Scientist: Which surface does this 78-residue minibinder cover on CarD, the bacterial RNA polymerase-binding transcription factor?

The target sequence is MFKIGDRAVYPTQGLGVIEAIEAREFSGQHNKFYVLKIVDSDMTIMVPVTNAAQVGLRTVIERDQVSTIYTTLGEKQENGGAVASWSRRQREYNEKIKSGDLLEVAQVLRELYLIKEGKDLSYGEKKVLDLARRLLVKELAFAEGSEEQQVAERVESIFVN

The starting binder is MIAYQVYFRDKFYIRKTRKEAEKLKKELAKEYDPNNPKDRKPPPGLLGPQLFKVKKGQPPTIQYFAKKRKLKQAPMPQ

A model of the two together, with the target as the first chain:
């Protein structure tokens, strides 16, 4: 259960702050909602407390999980597999990003960076890469207590050399 | 199951058809008053009654975009 001031992650929208817990009447009963402000966005999300788990609202990864994310990003062996069609890849990327699992977001980002090594990315691929990078960098920066620019540069450096 | 919700002030009203929900929305719009404290309650920038198409029996997740002064229902998770 989240409290006011807590950081939380909403799938596809990323890191936010619980700014309030408010009641609204639904079906004759008062239901509580988390008021989640998405960081660096004009978006605020009202999430029913009773549905928070169903929608995938979660805590930020723990600091000891950060190294696992960086390890996943750095894996370059058999995971450079055959490039499927954009239609199939787009569906798979969307499913992984919607899962809310940061390891799966890292896998999407890694795959797109590896493809980028061999060719220029399409506009659609660039959009997915930008989203995955933003989601990953913001959550990692908070989890490890680092500035976002430092984390962004570290992530980029994994794939540049 | 699909239902239609009208969100106004601090309540969600449920109707079975879009026609019924539109009728309710029009009636509630007559009560909208920017000087009423209930009409200034979060989400900020109330725009009078809002109609949503929802899965029956579930309270909606609502996205508010402050710069656009717009409410949207978030997509339901799979």
């Amino acid at each position: 259960m989240f409290k006011i001031g807590d950081r939380a992650v909403y799938p596809t929208q990323g890191l936010g702050v619980i700014e309030a817990i408010e009641a609204r009447e639904f079906s004759g009963q008062h239901n509580k909602f988390y008021v989640l402000k998405i960081v660096d966005s004009d978006m605020t999300i009202m999430v029913p407390v009773t549905n928070a788990a169903q929608v995938g609202l979660r805590t930020v990864i723990e600091r000891d999980q950060v190294s696992t994310i960086y390890t996943t990003l750095g894996e370059k062996q058999e995971n450079g597999g055959a490039v499927a069609s954009w239609s199939r890849r787009q569906r798979e990327y969307n499913e992984k990003i919607k899962s809310g699992d940061l390891l799966e977001v890292a896998q999407v980002l890694r795959e797109l960076y590896l493809i980028k090594e061999g060719k220029d990315l399409s506009y659609g691929e660039k959009k997915v890469l930008d989203l995955a990078r933003r989601l990953l960098v913001k959550e990692l920066a908070f989890a490890e207590g680092s500035e976002e620019q430092q984390v962004a540069e570290r992530v980029e450096s994994i794939f540049v050399n | 199951m699909i239902a239609y919700q009208v969100y106004f002030r601090d309540k969600f009203y449920i109707r079975k058809t879009r026609k019924e929900a539109e009728k309710l929305k029009k009636e509630l719009a007559k009560e909208y008053d920017p000087n009423n404290p209930k009409d200034r309650k979060p989400p900020p920038g109330l725009l009078g009654p809002q109609l949503f198409k929802v899965k029956k029996g579930q309270p909606p997740t609502i996205q508010y975009f402050a710069k656009k002064r717009k409410l949207k229902q978030a997509p339901m998770p799979q």

Colleague: The site consists mostly of strands, with a loop and a helical patch alongside. All structures and outcomes here come from computed predictions, not affinity measurements. The starting binder has no reliable modelled placement. Each variant is compared with the template, the best design so far.

Scientist: What about changing the binder's P to K at position 42 and P to Y at position 59?

Colleague: Neither loop proline has assignable contacts. The pair is predicted to be damaging. Placement stays uncertain, so contacts cannot explain why.

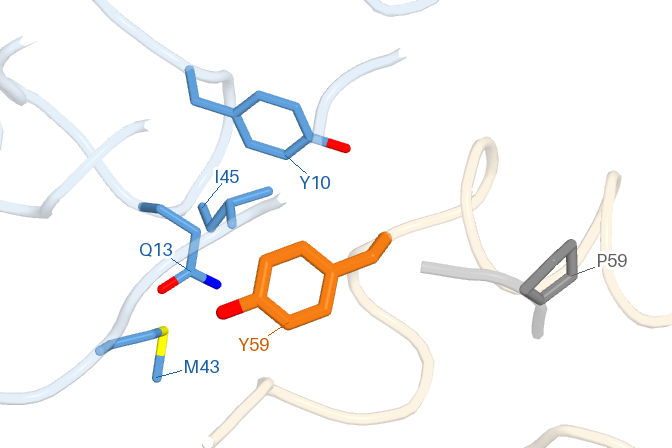
P to Y at position 59, with the old binder overlaid on the new pose, shows the old side chain gray, the new orange, and target Y10, Q13, M43 and I45 blue. The close-ups each come from a single predicted structure, whose polar contacts are dashed; only those that persist from model to model count as bonds in the text.

Scientist: And F to N at position 65?

Colleague: This fourth-strand residue's original partners are unknown. Predicted binding is essentially unchanged, so the template stays. The asparagine only grazes target D42 and M43, probably adding little.

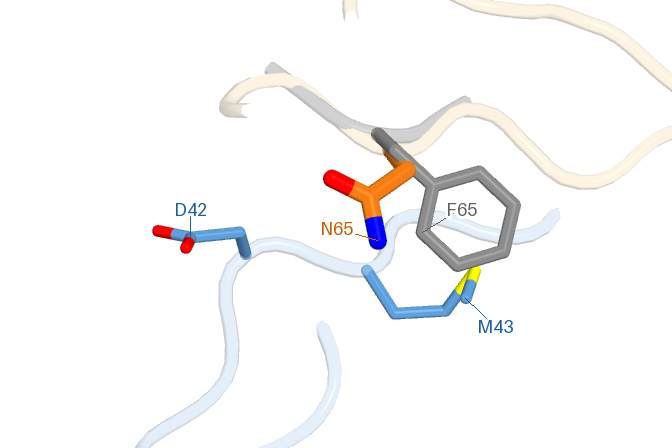
F to N at position 65, beside target D42 and M43.

Scientist: A to L at position 74?

Colleague: This loop alanine also lacks assignable contacts. The mutation is predicted to be tolerated, without gain, and is not kept. Leucine rests against target Y10, Q13 and I45, which apparently is not enough here.

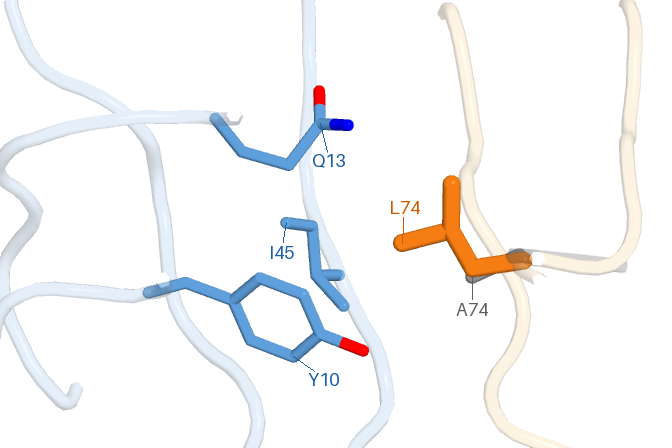
A to L at position 74, beside target Y10, Q13 and I45.

Scientist: P to L at position 59?

Colleague: The proline's partners are again unknown. The modelled interface improves greatly, and this becomes the template. Leucine nestles against target F26, N31, F33 and P48, while its backbone hydrogen-bonds to target N51. A branched aliphatic side chain likely anchors the loop in this largely hydrophobic patch. The earlier tyrosine may fit poorly, though its companion mutation clouds the comparison.

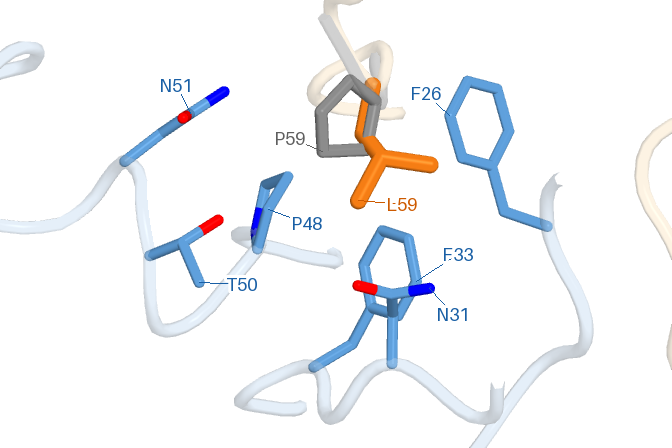
P to L at position 59, among target F26, N31, F33, P48 and N51.

Scientist: What does F to K at position 12 do?

Colleague: From the second strand, F12 contacts target R24, F26 and F33 and pairs backbones with E25. Predicted binding is reduced. Lysine retains only target F26, and binder Y7 shifts from target R24 to F26, which binder Q5 leaves. A charged chain probably cannot replace the ring against this aromatic surface.

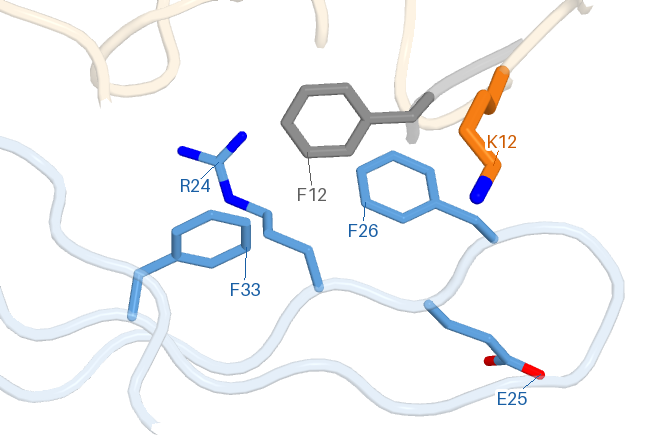
F to K at position 12, with target R24, E25, F26 and F33.

Scientist: And A to L at position 74 on this template?

Colleague: Here alanine just brushes target Y10. The mutation is predicted to be advantageous and is kept. Leucine reaches target Y10, Q13 and I45; binder Q63 gains a hydrogen bond to target Q13, and binder M76 meets target N51. The extra packing seems to pay once L59 anchors the binder.

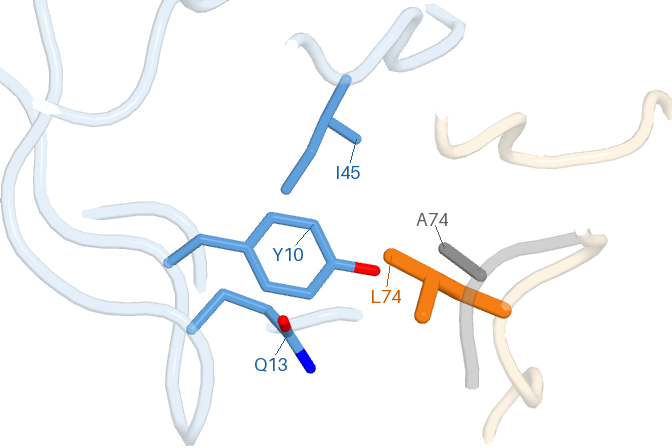
A to L at position 74, with target Y10, Q13 and I45.

Scientist: T to M at position 61?

Colleague: This loop threonine lies against target Y10 and V47. The variant scores far below the template and loses its reliable placement. Methionine may be too long for the space.

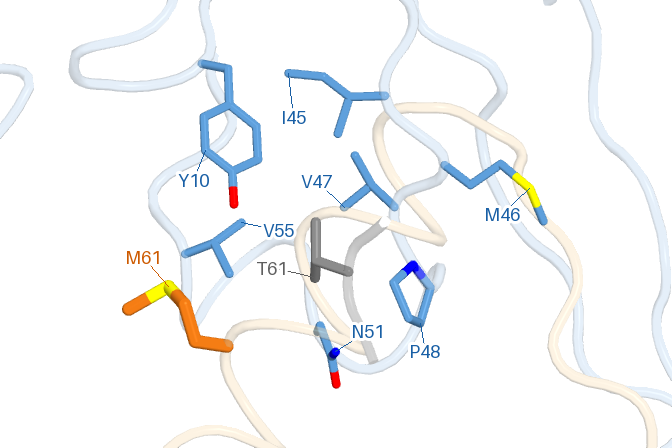
T to M at position 61, overlaid on the earlier pose, near target Y10, V47 and N51.

Scientist: How about Q to V at position 5?

Colleague: Q5, in the first strand, leans on target F26. The modelled interface deteriorates sharply, leaving the binder's position uncertain. Perhaps the shorter, branched valine cannot reach that ring.

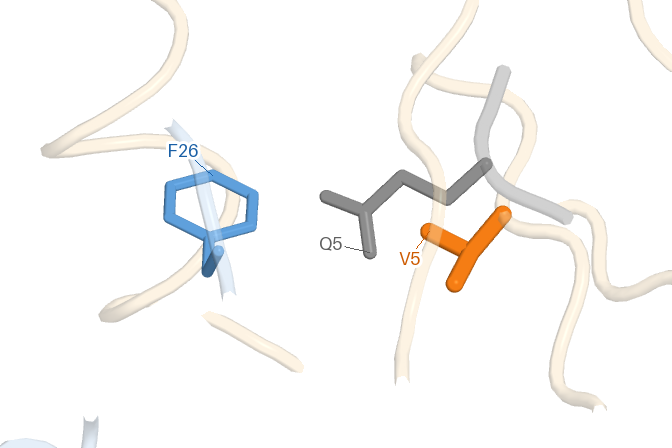
Q to V at position 5, overlaid on the earlier pose, near target F26.

Scientist: Q to W at position 58?

Colleague: This loop glutamine only skims target F26. Tryptophan is expected to reduce affinity greatly, and no dependable arrangement emerges. So faint an original contact does not explain the loss.

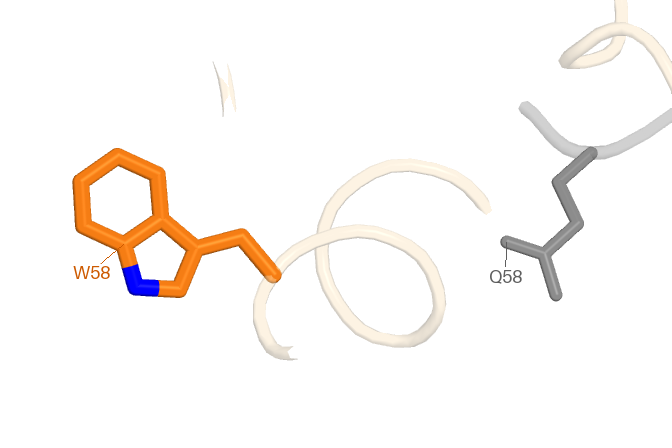
Q to W at position 58, overlaid on the earlier pose, with no target residue close enough to draw.

Scientist: F to D at position 65?

Colleague: In this template, F65 sits against target D42 and M43. Predicted binding is improved, and the mutation carries forward. Aspartate keeps M43, and binder T61 gains a hydrogen bond to target N51, although binder K67 loses its backbone bond to target D42 and binder L74 leaves target Q13. The benefit may be indirect, since an acid near D42 offers no obvious attraction and asparagine made no difference on the starting binder.

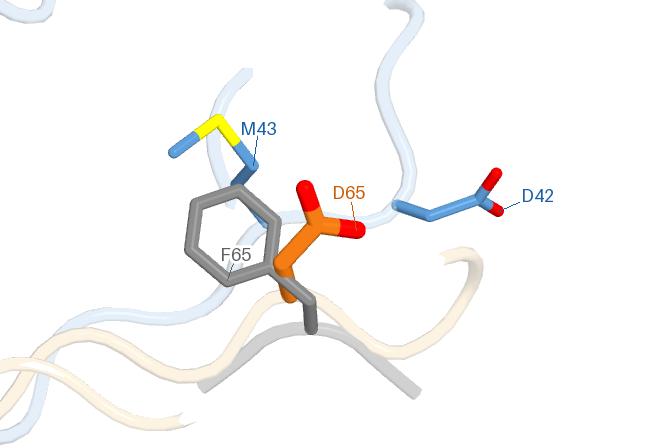
F to D at position 65, beside target D42 and M43.

Scientist: What about Y to M at position 7 with I to E at position 14?

Colleague: First-strand Y7 packs and hydrogen-bonds with target R24, while second-strand I14 touches target F26. The pair scores above the template and replaces it. M7 hardly reaches R24, and E14 still contacts F26. The backbones of binder R9 and P43 now hydrogen-bond to R24, and binder Q58 bonds to target Q54. Removing tyrosine may free R24 for new partners, but neither mutation can be credited alone.

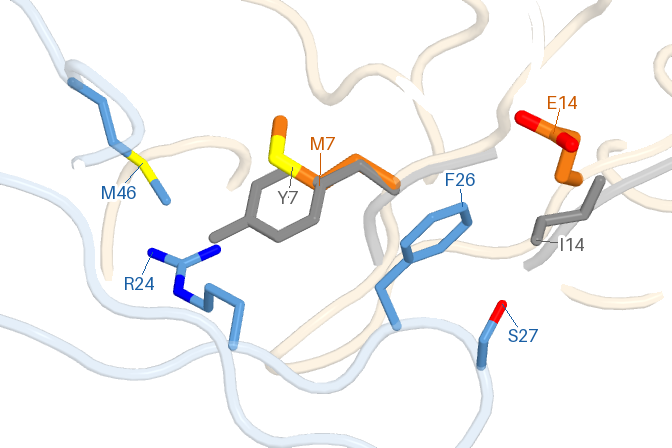
Y to M at position 7 and I to E at position 14, with target R24, F26, S27 and M46.

Scientist: Y to M at position 64?

Colleague: Y64, in the fourth strand, pairs backbones with target T44. The modelled interface deteriorates. Methionine keeps that bond and adds packing against target T44 and M46, but binder K41 loses its salt bridge to target E22, and binder T61 and L74 lose their links to target N51 and Q13. Those losses seem to outweigh the local gain.

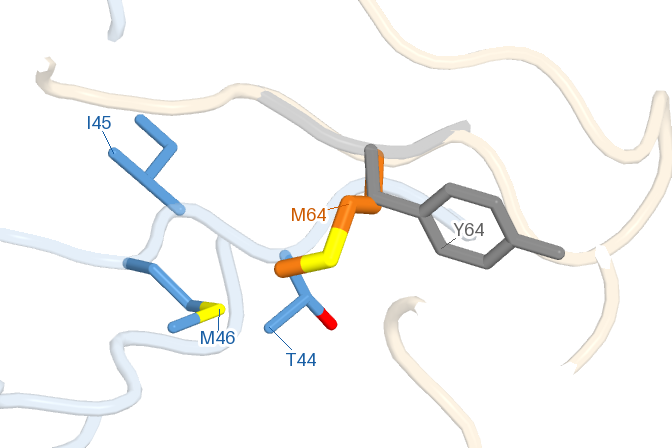
Y to M at position 64, alongside target T44, I45 and M46.

Scientist: K to L at position 11?

Colleague: Second-strand K11 lies along target E25. Leucine is predicted to be damaging. It still touches E25, but binder K41's salt bridge to target E22 disappears. Positive charge probably suits this acidic stretch better.

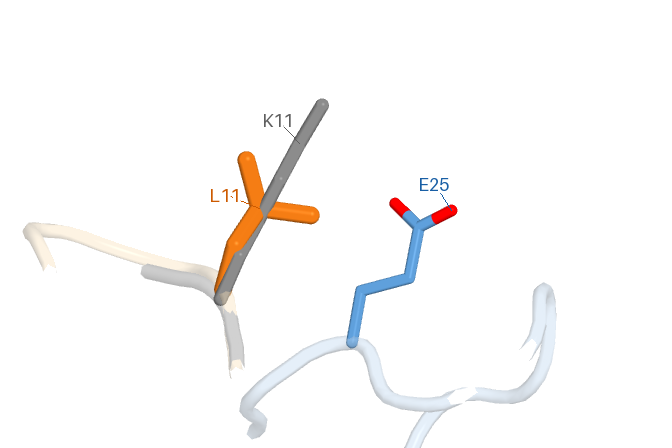
K to L at position 11, beside target E25.

Scientist: And P to Y at position 60?

Colleague: This loop proline lightly touches target F33, M46, P48 and N51. Predicted binding is greatly reduced, with no trustworthy placement. Proline's rigidity may shape the loop between binder L59 and T61, or tyrosine may be too bulky.

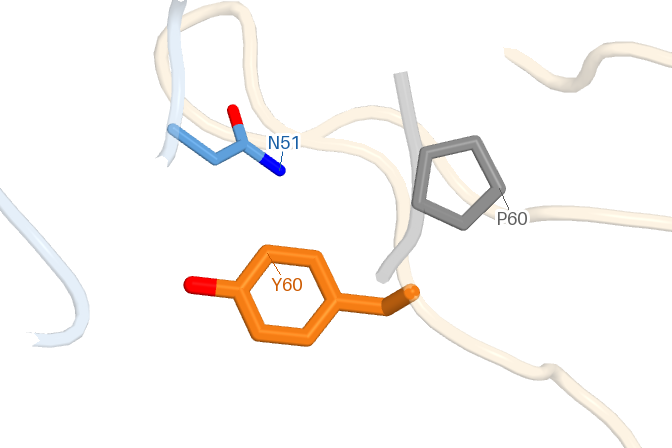
P to Y at position 60, overlaid on the earlier pose, near target N51.

Scientist: A to I at position 66?

Colleague: This loop alanine shares a backbone hydrogen bond with target D42. The variant scores about level with the template and is not kept. Isoleucine merely grazes D42, binder D65 approaches that like charge, and binder L74 leaves target Q13. New packing of binder Q63 against target I45 may compensate.

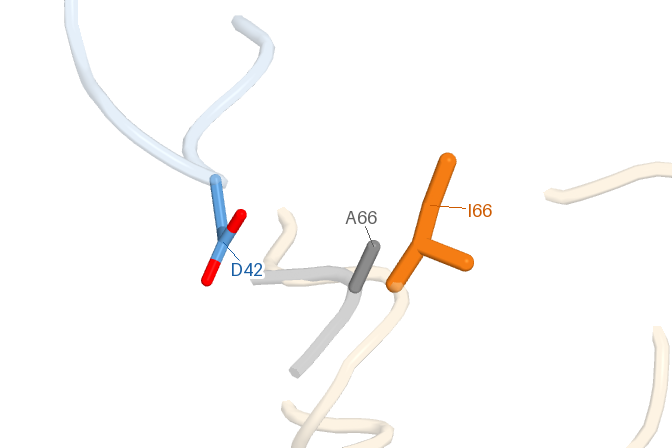
A to I at position 66, beside target D42.

Scientist: Y to T at position 64 with A to R at position 66?

Colleague: The originals pair backbones with target T44 and D42, respectively. Together the mutations are expected to reduce affinity. Both bonds survive, and arginine adds a salt bridge to target E19 and packing against T44. However, binder K41, P43 and T61 lose their bonds to target E22, R24 and N51, and binder D65 nears target D42. Both variants replacing Y64 lose the E22 and N51 links, suggesting tyrosine supports them, though its role is not isolated here.

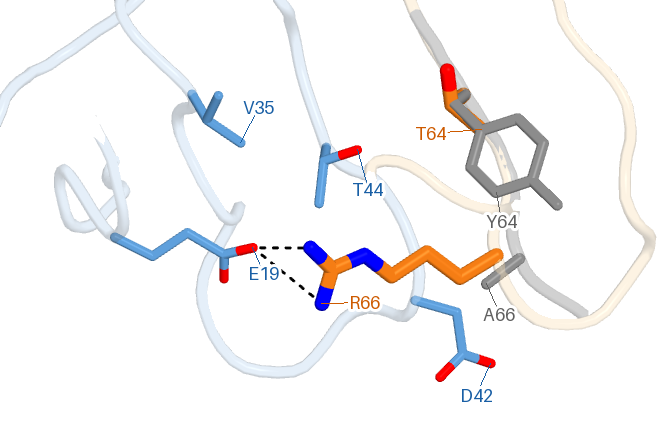
Y to T at position 64 and A to R at position 66, with target E19, V35, D42 and T44.

Scientist: L to Y at position 74 with P to A at position 75?

Colleague: L74 contacts target Y10, Q13 and I45, while its loop neighbour P75 brushes Y10. The variant scores far below the template. Tyrosine hydrogen-bonds to target T12 but loses I45, and alanine makes no lasting contact. Binder T61 and M76 lose their links to target N51, as does binder Q63 to target Q13. A bulkier ring, a looser backbone or both may displace the tail.

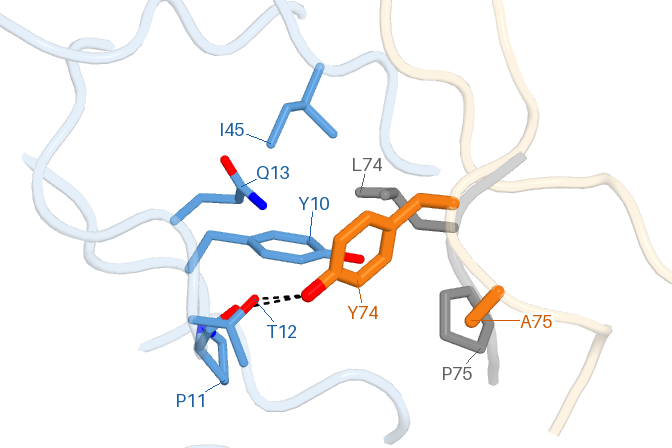
L to Y at position 74 and P to A at position 75, with target Y10, T12, Q13 and I45.

Scientist: Which design ranks highest overall?

Colleague: The one combining P to L at position 59, A to L at position 74, F to D at position 65, Y to M at position 7 and I to E at position 14. It scores far above the start, with a confidently predicted interface.

Its sequence is MIAYQVMFRDKFYERKTRKEAEKLKKELAKEYDPNNPKDRKPPPGLLGPQLFKVKKGQLPTIQYDAKKRKLKQLPMPQ

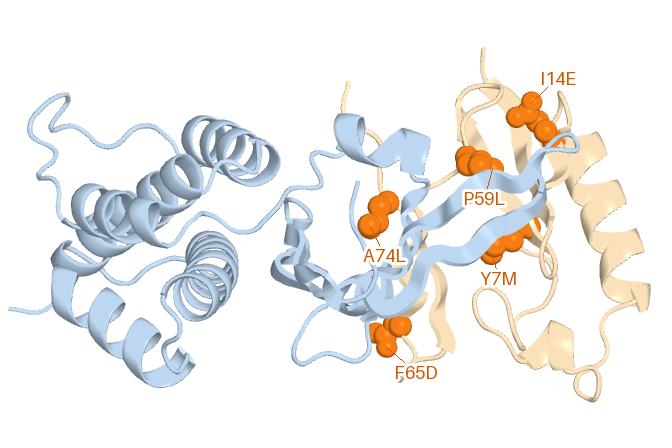
The final complex shows the target pale blue, the binder pale orange, and side chains differing from the start as orange spheres.

Scientist: So what does CarD want from a binder?

Colleague: The predictions favor well-fitted hydrophobic anchors: leucine at binder position 59 against target F26, F33 and P48, phenylalanine at 12 against target R24, F26 and F33, and, with L59 present, leucine at 74 against target Y10 and I45. Binder M76 and P77 cover the helical patch at target Q54 and V55. Backbone pairing joins binder positions 62, 64 and 66 to target M46, T44 and D42, and positions 10 and 12 to target E25.

Around these, they favor binder D65, M7 together with E14, and keeping Q5, K11, Y64 and the K41 salt bridge. They disfavor larger side chains at 58, 60 and 61, lysine at 12, and tyrosine at 74 combined with alanine at 75. They also argue against adding a local contact at the cost of hydrogen bonds and salt bridges elsewhere.